# Shaping a nanobody against a SnoaL-like protein

The target was a SnoaL-like protein from the bacterium Edaphobacter. The nanobody's modelled site on it spanned strands, loops and part of a helix, mixing hydrophobic side chains with polar and charged ones.

Target sequence: MLTNLLIIPTVKAAVEALQNVDRDAWNRLFTPKAVLYDDGSPRDLKRFTQESFGRERFICIDRVANNGFYIEGDFRSDESGTFRAYFNFELNDSGRIVRLDIGKVEDVA

Starting nanobody: EVQLVESGGGLVQPGGSLRLSCTTSTSLLKLYFMGWYRQAPGKQRELVASIINKSLTGYADSMKGRFTISRDNARNTVFLEMNNLTTEDTAVYYCNALRRSRGRPREQYWGQGTQVTVSS

Backbone model:
């Protein structure tokens, strides 16, 4: 199962929404003021959702860190092919996402 | 500095139950995340149960239905109730916490662990 390493319910739901192209489920997980960072640079969350859903997805998730809030795996983009990606989630007190950091995991060699 | 002290470990027969406690030196209201990890000999430490704030709980799939995490704010204590234990549950169990913070990074704290041994 793609999400079998995911213990934090909100993180699991977010990945499931992305994989199933369920924009409504995804949007419900974020606070209205949630921010997205892509390789450390601010990115518009609404535009990310419009551009990525149905076009990008995890192929596997095989590393989890940061108390379950950081996930890493092979990620496939229709435009860019397959690369190693991370998602790192920050939740508020009610378990909704206030910040998501995404990006590529660089190979050294 | 937040100190975490685990208790409630011990020797139990297969099918038995234990309740672990983790008492904190600060109000639980100042803590964002509380989790129980375990580490069996020769294995990596694994998160088995988590609670964010009062009610957002998560469990590793193999623990679902057997383990329950809960908190008592008045006693500054987080519990792990473990039922239907098997020898596969033998490990040192660690309490972990992240301090609630408006800045970053969030401070992380660990207890010293409590041994759980499931043996006939």
């Amino acid at each position: 199962m793609l999400t079998n390493l995911l213990i934090i319910p909100t993180v699991k739901a977010a990945v499931e929404a992305l994989q199933n192209v369920d924009r409504d489920a995804w949007n419900r997980l974020f606070t209205p003021k949630a921010v997205l960072y892509d390789d450390g640079s601010p990115r518009d969350l609404k535009r990310f959702t419009q551009e990525s859903f149905g076009r990008e997805r995890f192929i596997c998730i095989d590393r989890v860190a940061n108390n379950g809030f950081y996930i890493e795996g092979d990620f496939r983009s229709d435009e860019s092919g397959t690369f190693r990606a991370y998602f790192n989630f920050e939740l508020n007190d009610s378990g909704r996402i206030v910040r998501l950091d995404i990006g590529k995991v660089e190979d050294v060699a | 500095e937040v100190q975490l002290v685990e208790s409630g470990g011990g020797l139990v027969q297969p099918g038995g139950s234990l309740r672990l406690s983790c008492t904190t030196s600060t109000s639980l209201l100042k803590l964002y995340f509380m989790g129980w990890y375990r580490q069996a000999p020769g294995k990596q430490r694994e998160l088995v149960a988590s609670i964010i704030n009062k009610s957002l709980t998560g469990y590793a799939d193999s623990m679902k239905g057997r383990f329950t995490i809960s908190r008592d704010n008045a006693r500054n204590t987080v519990f792990l109730e473990m039922n239907n234990l098997t020898t596969e549950d033998t490990a040192v169990y660690y309490c972990n916490a992240l301090r609630r913070s408006r800045g970053r990074p969030r401070e992380q704290y660990w207890g010293q662990g409590t041994q759980v041994t499931v043996s006939s």

On the target, Ile7, Pro9, Phe69 and Leu91 offered nonpolar surface, Asn67 offered hydrogen bonds, and Glu90 and Asp93 carried negative charge. Residues are numbered sequentially along each chain, not by an antibody scheme.

All structures and changes in binding described here came from computation, not from experiment. Each candidate was built on the baseline, meaning the best design up to that point, and compared with it. The mutations fell in the nanobody's binding loops, CDR1, CDR2 and CDR3.

## Around the hydrophobic patch

The first candidate changed the nanobody's Tyr59 to Ser in CDR2, where the tyrosine grazed the target's Ile7. Predicted affinity was lower. No reliable pose emerged, and so light a contact hardly explained the loss, though the ring may have supported the nanobody's own structure.

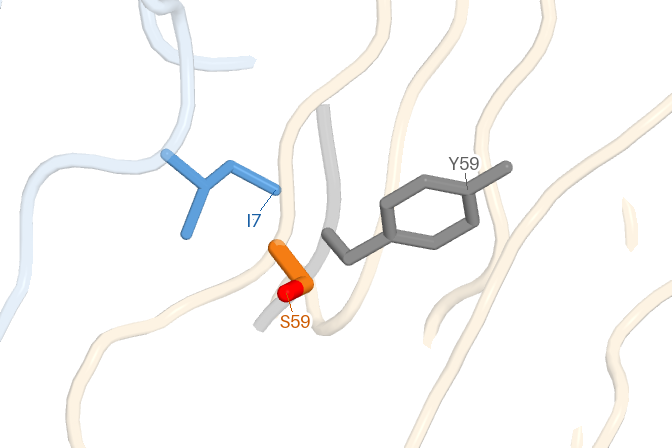
Tyr59 to Ser beside the target's Ile7, with the old side chain in gray, the new one in orange and the target residue in blue. Here and below, any dashes link polar atoms that lie close in one sampled model; the text follows the consensus of the predictions, so the two can differ.

Next came Leu56 to Phe together with Gly58 to Asn, both in CDR2. Leu56 rested on the target's Pro9, while Gly58 brushed Ile7 and Pro9. The pair ranked lower and could not be placed with confidence. Both mutations added bulk, so crowding was plausible, but neither could be blamed alone.

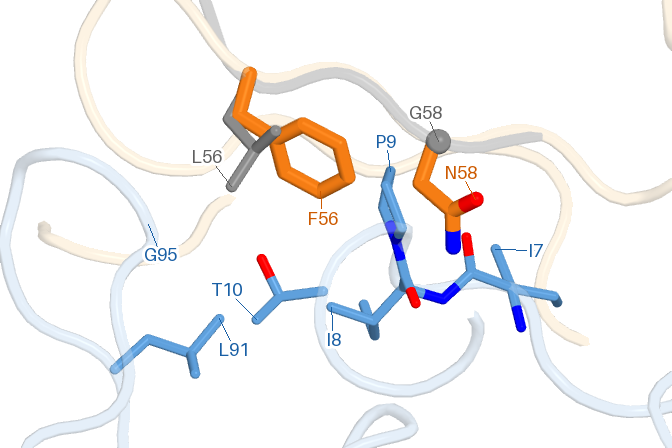
Leu56 to Phe and Gly58 to Asn, overlaid on the baseline pose near the target's Ile7, Ile8 and Pro9.

In CDR1, Tyr32 to Ser replaced a residue that lay against the target's Phe69 and Leu91 and hydrogen-bonded to the Leu91 backbone. The result was a predicted loss, with no dependable pose. Serine kept a hydroxyl but was probably too short to supply either the bond or the packing.

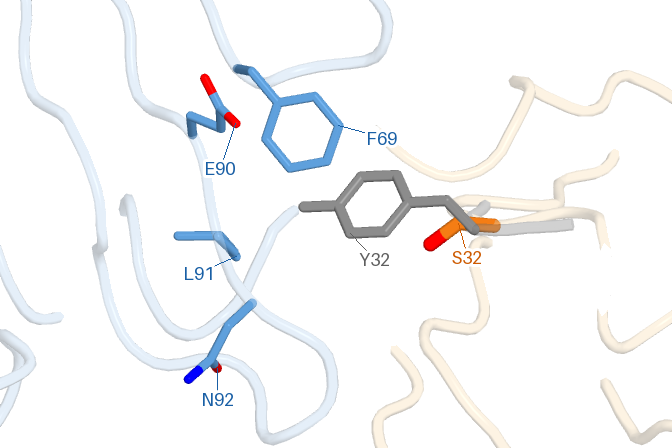
Tyr32 to Ser, overlaid on the baseline pose by the target's Phe69 and Leu91.

Another candidate combined Tyr59 to His with Arg106 to Tyr in CDR3. The old residues made only glancing contacts, Tyr59 with the target's Ile7 and Arg106 with its Glu90 and Leu91. The combination was expected to reduce affinity. Its binding geometry was uncertain, and the two effects could not be separated.

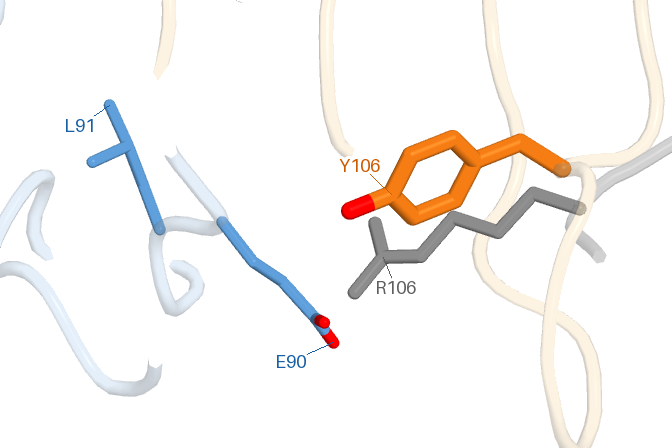
Arg106 to Tyr near the target's Glu90 and Leu91.

## Along CDR2 and across to CDR3

Asn53 to Gly removed a CDR2 side chain that hydrogen-bonded to the backbone of the target's Asp93. This candidate ranked higher and became the baseline. Gly53 only skimmed Asp93, so contacts did not account for the gain. Glycine's backbone freedom may have let the loop settle with less strain.

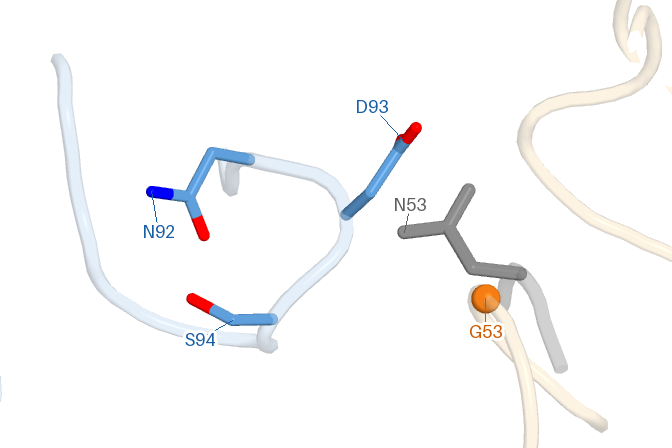
Asn53 to Gly beside the target's Asn92, Asp93 and Ser94.

Thr57 to Leu altered a CDR2 residue in faint contact with the target's Pro9. Predicted affinity was far lower, and no convincing complex was found. Threonine branches at its beta carbon, which favors an extended backbone, and leucine may have given the loop less of that support.

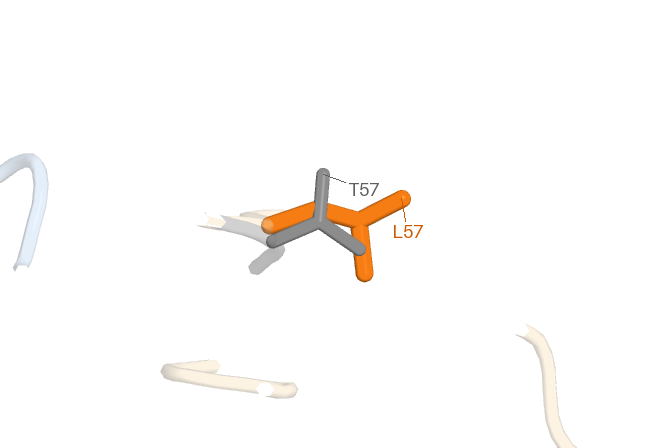
Thr57 to Leu, overlaid on the baseline pose, with no target residue near enough to draw.

Next door, Leu56 to Met swapped the side chain covering the target's Pro9. The ranking hardly moved, and leucine stayed. Methionine still covered Pro9 and also reached the target's Gly95, suggesting that a flexible hydrophobic residue of similar size could do the same job.

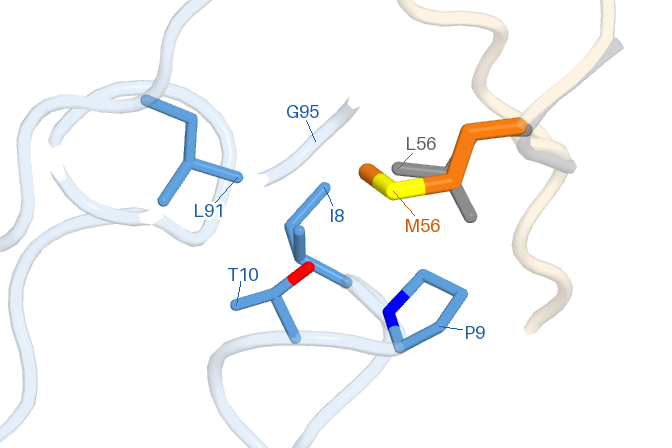
Leu56 to Met among the target's Pro9, Leu91 and Gly95.

In CDR3, Arg106 to Trp replaced an arginine that just reached the target's Glu90. Predicted affinity was about the same, so the mutation was not kept. The tryptophan leaned on Glu90, and the nanobody's Ile52 gained contact with the target's Ile8, while its Asp61 left the target's Asn4. These changes may have offset one another.

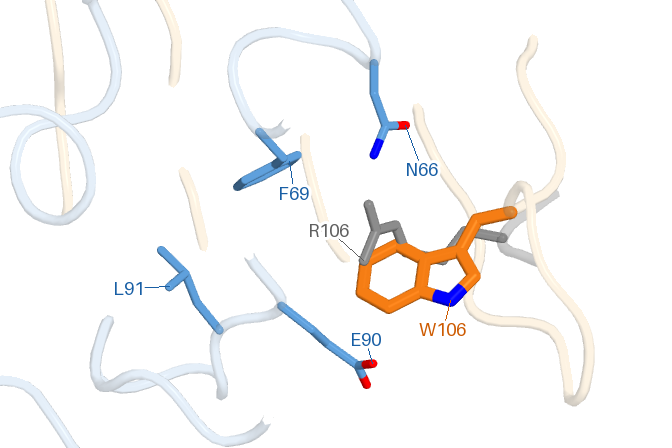
Arg106 to Trp near the target's Phe69, Glu90 and Leu91.

Ile52 to Val in CDR2 arrived with Ser101 to Gly in CDR3. Ile52 sat against the target's Phe69 and Asp93, whereas Ser101 had no lasting contact. The pair gave a large predicted gain and became the baseline.

Val52 nestled against the target's Ile8, Phe69 and Leu91, and the nanobody's Lys54 formed a backbone-to-backbone hydrogen bond with Asp93. The smaller valine may have let CDR2 seat more closely. Gly101 made no steady contact but could have altered CDR3's shape, so the credit belonged to the pair.

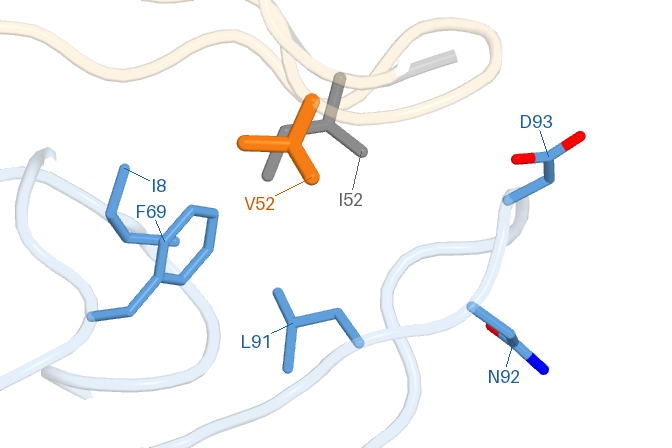
Ile52 to Val among the target's Ile8, Phe69, Leu91 and Asp93.

## The cluster around the target's Phe69

Tyr32 to Val revisited the CDR1 ring that covered the target's Phe69 and Leu91 and bonded to the latter's backbone. It ranked lower. Valine only grazed Leu91, Asn92 and Asp93. Elsewhere, the nanobody's Val52, Lys54 and Leu98 lost their respective interactions with the target's Ile8, Asp93 and Asn67, suggesting that the tyrosine helped position the wider interface.

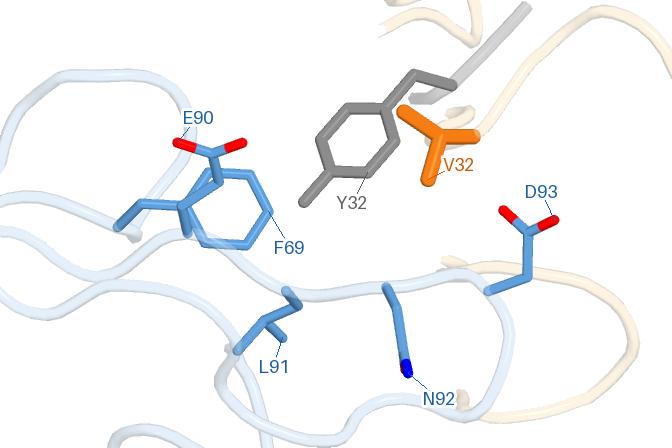
Tyr32 to Val by the target's Phe69, Leu91, Asn92 and Asp93.

Phe33 to His changed the neighboring ring, which pressed on the target's Asn67 and Phe69. A predicted loss followed. Histidine kept the Phe69 contact and made hydrogen bonds with Asn67 and Glu90, and the nanobody's Tyr37 and Ser50 bonded to the Asn67 backbone. However, the pose shifted, and Tyr32 lost its hold on Phe69 and Leu91. The new polar contacts apparently did not repay that cost.

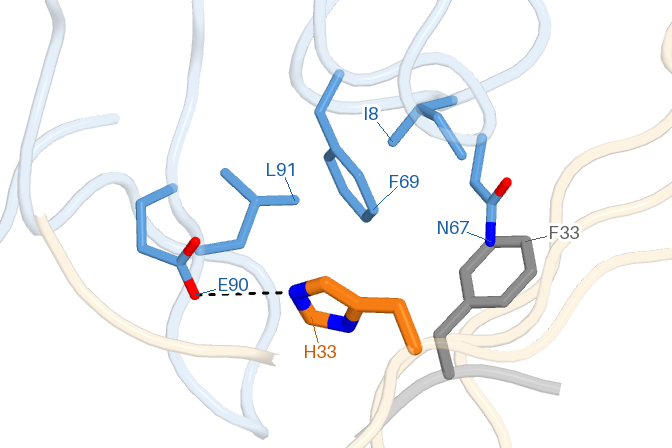
Phe33 to His beside the target's Asn67, Phe69 and Glu90.

Val52 to Lys replaced the CDR2 side chain tucked against the target's Ile8, Phe69 and Leu91. The candidate ranked far lower and had no trustworthy pose. A long, charged side chain probably fitted poorly in this nonpolar space, where it would have had to shed water with little compensation.

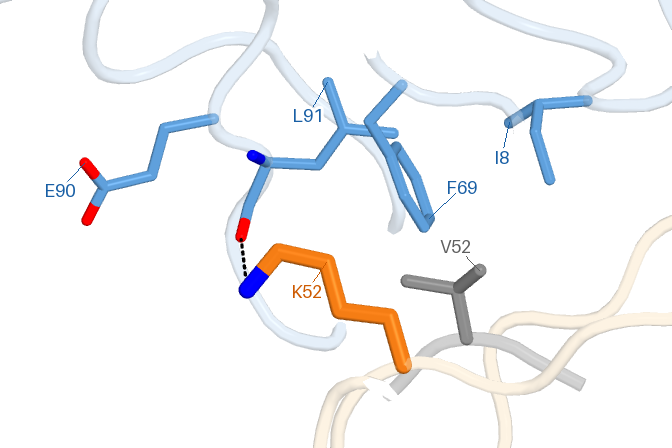
Val52 to Lys among the target's Ile8, Phe69 and Leu91.

## The polar contacts and their surroundings

In CDR3, Gln108 to Glu added charge to a residue that by now only brushed the target's Asn67. Predicted affinity was essentially unchanged, and glutamine remained. Glutamate touched Asn67 just as lightly, perhaps too lightly for the difference to matter.

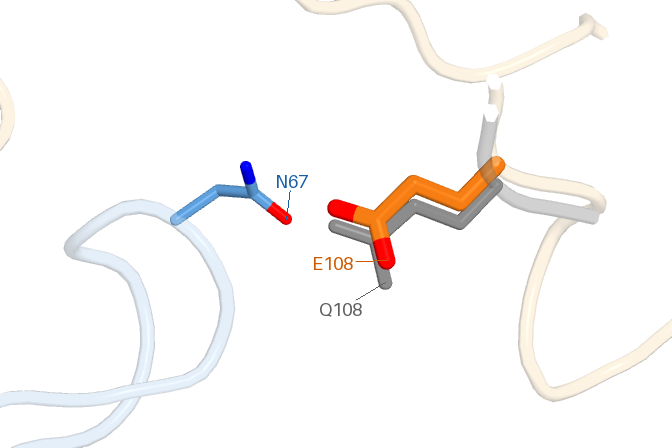
Gln108 to Glu near the target's Asn67.

Arg106 to Ser changed a residue that, in this baseline, formed a salt bridge with the target's Glu90. The mutation was expected to reduce affinity. Serine found no steady partner, and the backbone bond from the nanobody's Lys54 to Asp93 also disappeared. Since tryptophan had been tolerated on an earlier baseline, reaching Glu90 may have mattered as well as charge.

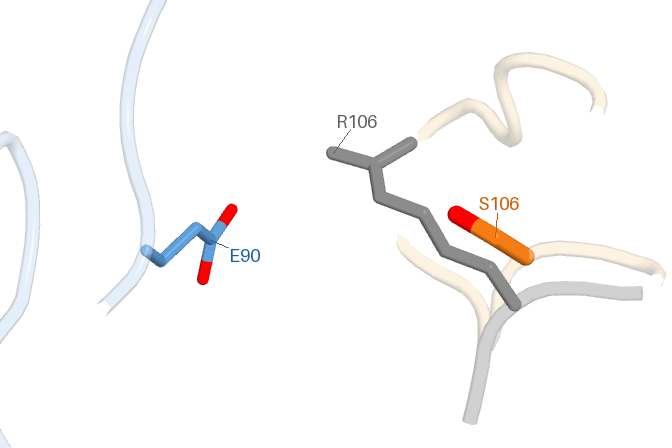
Arg106 to Ser near the target's Glu90.

Tyr32 to Met was paired with Arg99 to Leu in the nanobody's CDR3. Tyr32 still engaged the target's Phe69 and Leu91, while Arg99 had no stable contact. Predicted affinity came out lower. Met32 merely skimmed Leu91 and Asp93, Leu99 found no lasting partner, and the Lys54 backbone bond was lost again. Removing the tyrosine was a likely cause, although Leu99 could have contributed.

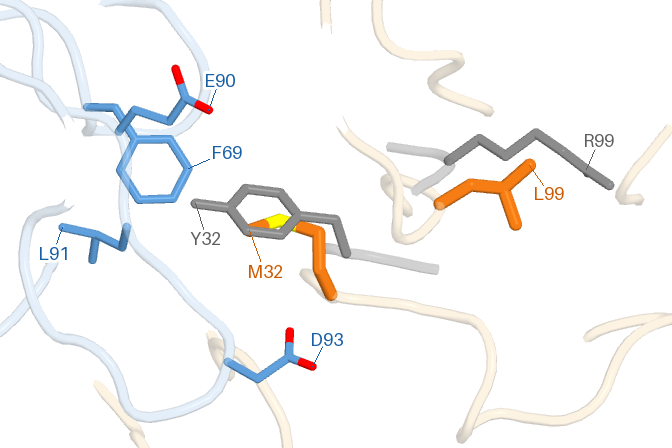
Tyr32 to Met and Arg99 to Leu, with the target's Phe69, Leu91 and Asp93.

Arg104 to Gly and Arg106 to Tyr replaced the CDR3 arginines that formed salt bridges with the target's Glu90. Together they ranked lower. Gly104 had no steady contact, while Tyr106 lay against Glu90 and hydrogen-bonded to it, and the nanobody's Arg100 gained a salt bridge there. These substitutes seemed not to match the original charge pairing.

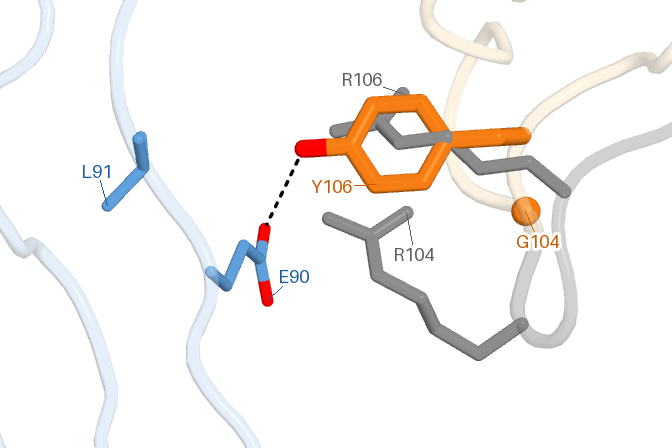
Arg104 to Gly and Arg106 to Tyr by the target's Glu90 and Leu91.

At the base of CDR3, Asn96 to Trp changed a residue hydrogen-bonded to the target's Asn67. The predicted loss was large, and the complex could not be modelled reliably. The bulky ring probably broke that bond and crowded a spot also used by the nanobody's Phe33 and Leu98.

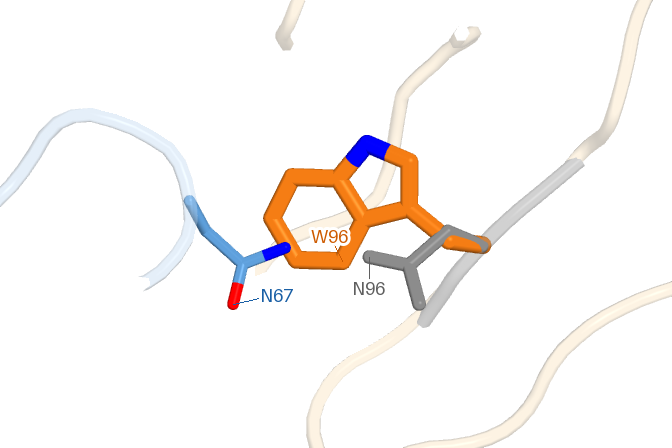
Asn96 to Trp, overlaid on the baseline pose beside the target's Asn67.

## The CDR2 edge near the target's Pro9

Thr57 to Ile returned to the threonine that lightly touched the target's Pro9. It ranked higher and was kept. Isoleucine touched Pro9 no more firmly, so the contacts offered no explanation. Unlike leucine, it shares threonine's beta branch and may have steadied the backbone, although the two replacements were tested on different baselines.

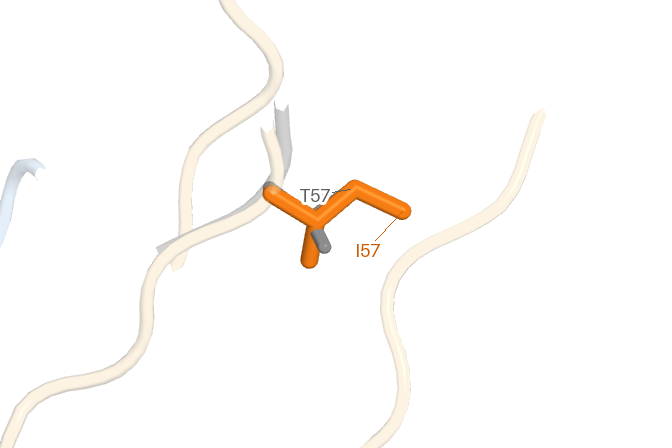
Thr57 to Ile, with no target residue near enough to draw.

## The interface as a whole

The best design carried Ile52 to Val, Asn53 to Gly, Thr57 to Ile and Ser101 to Gly. It ranked far higher than the starting nanobody, and its interface was predicted with confidence.

Final nanobody: EVQLVESGGGLVQPGGSLRLSCTTSTSLLKLYFMGWYRQAPGKQRELVASIVGKSLIGYADSMKGRFTISRDNARNTVFLEMNNLTTEDTAVYYCNALRRGRGRPREQYWGQGTQVTVSS

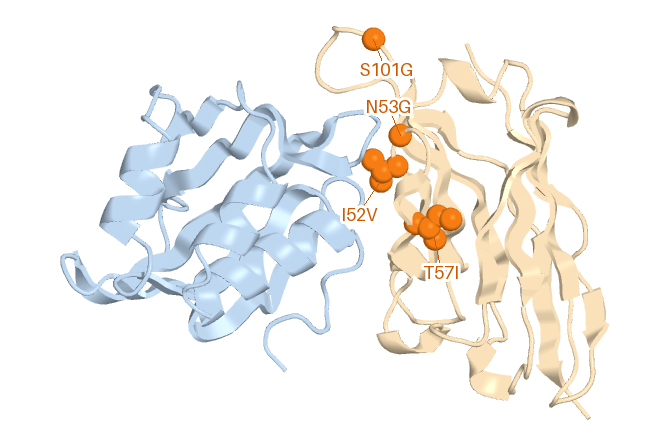
The final complex, with the target in pale blue, the nanobody in pale orange and the mutated side chains as orange spheres.

The predictions favored a binder with a snug hydrophobic center: Tyr32 on the target's Phe69 and Leu91, with its hydrogen bond to the Leu91 backbone, Phe33 on Asn67 and Phe69, and a compact Val52 on Ile8 and Phe69. In CDR2 they favored glycine at 53, leucine or methionine at 56 over the target's Pro9, and a beta-branched residue at 57, preferably isoleucine. Val52 and Gly101 were supported only as a pair.

Around that center, the favored design met the target's Asn67 with hydrogen bonds from Tyr37 and Asn96, its Asp93 with Arg100 and the Lys54 backbone, and its Glu90 with Arg104 and Arg106. The predictions weighed most heavily against lysine at binder position 52, leucine at 57 and tryptophan at 96. They also disfavored replacing Tyr32, putting histidine at 33, shrinking Tyr59, or shortening the side chains that reached the target's Glu90.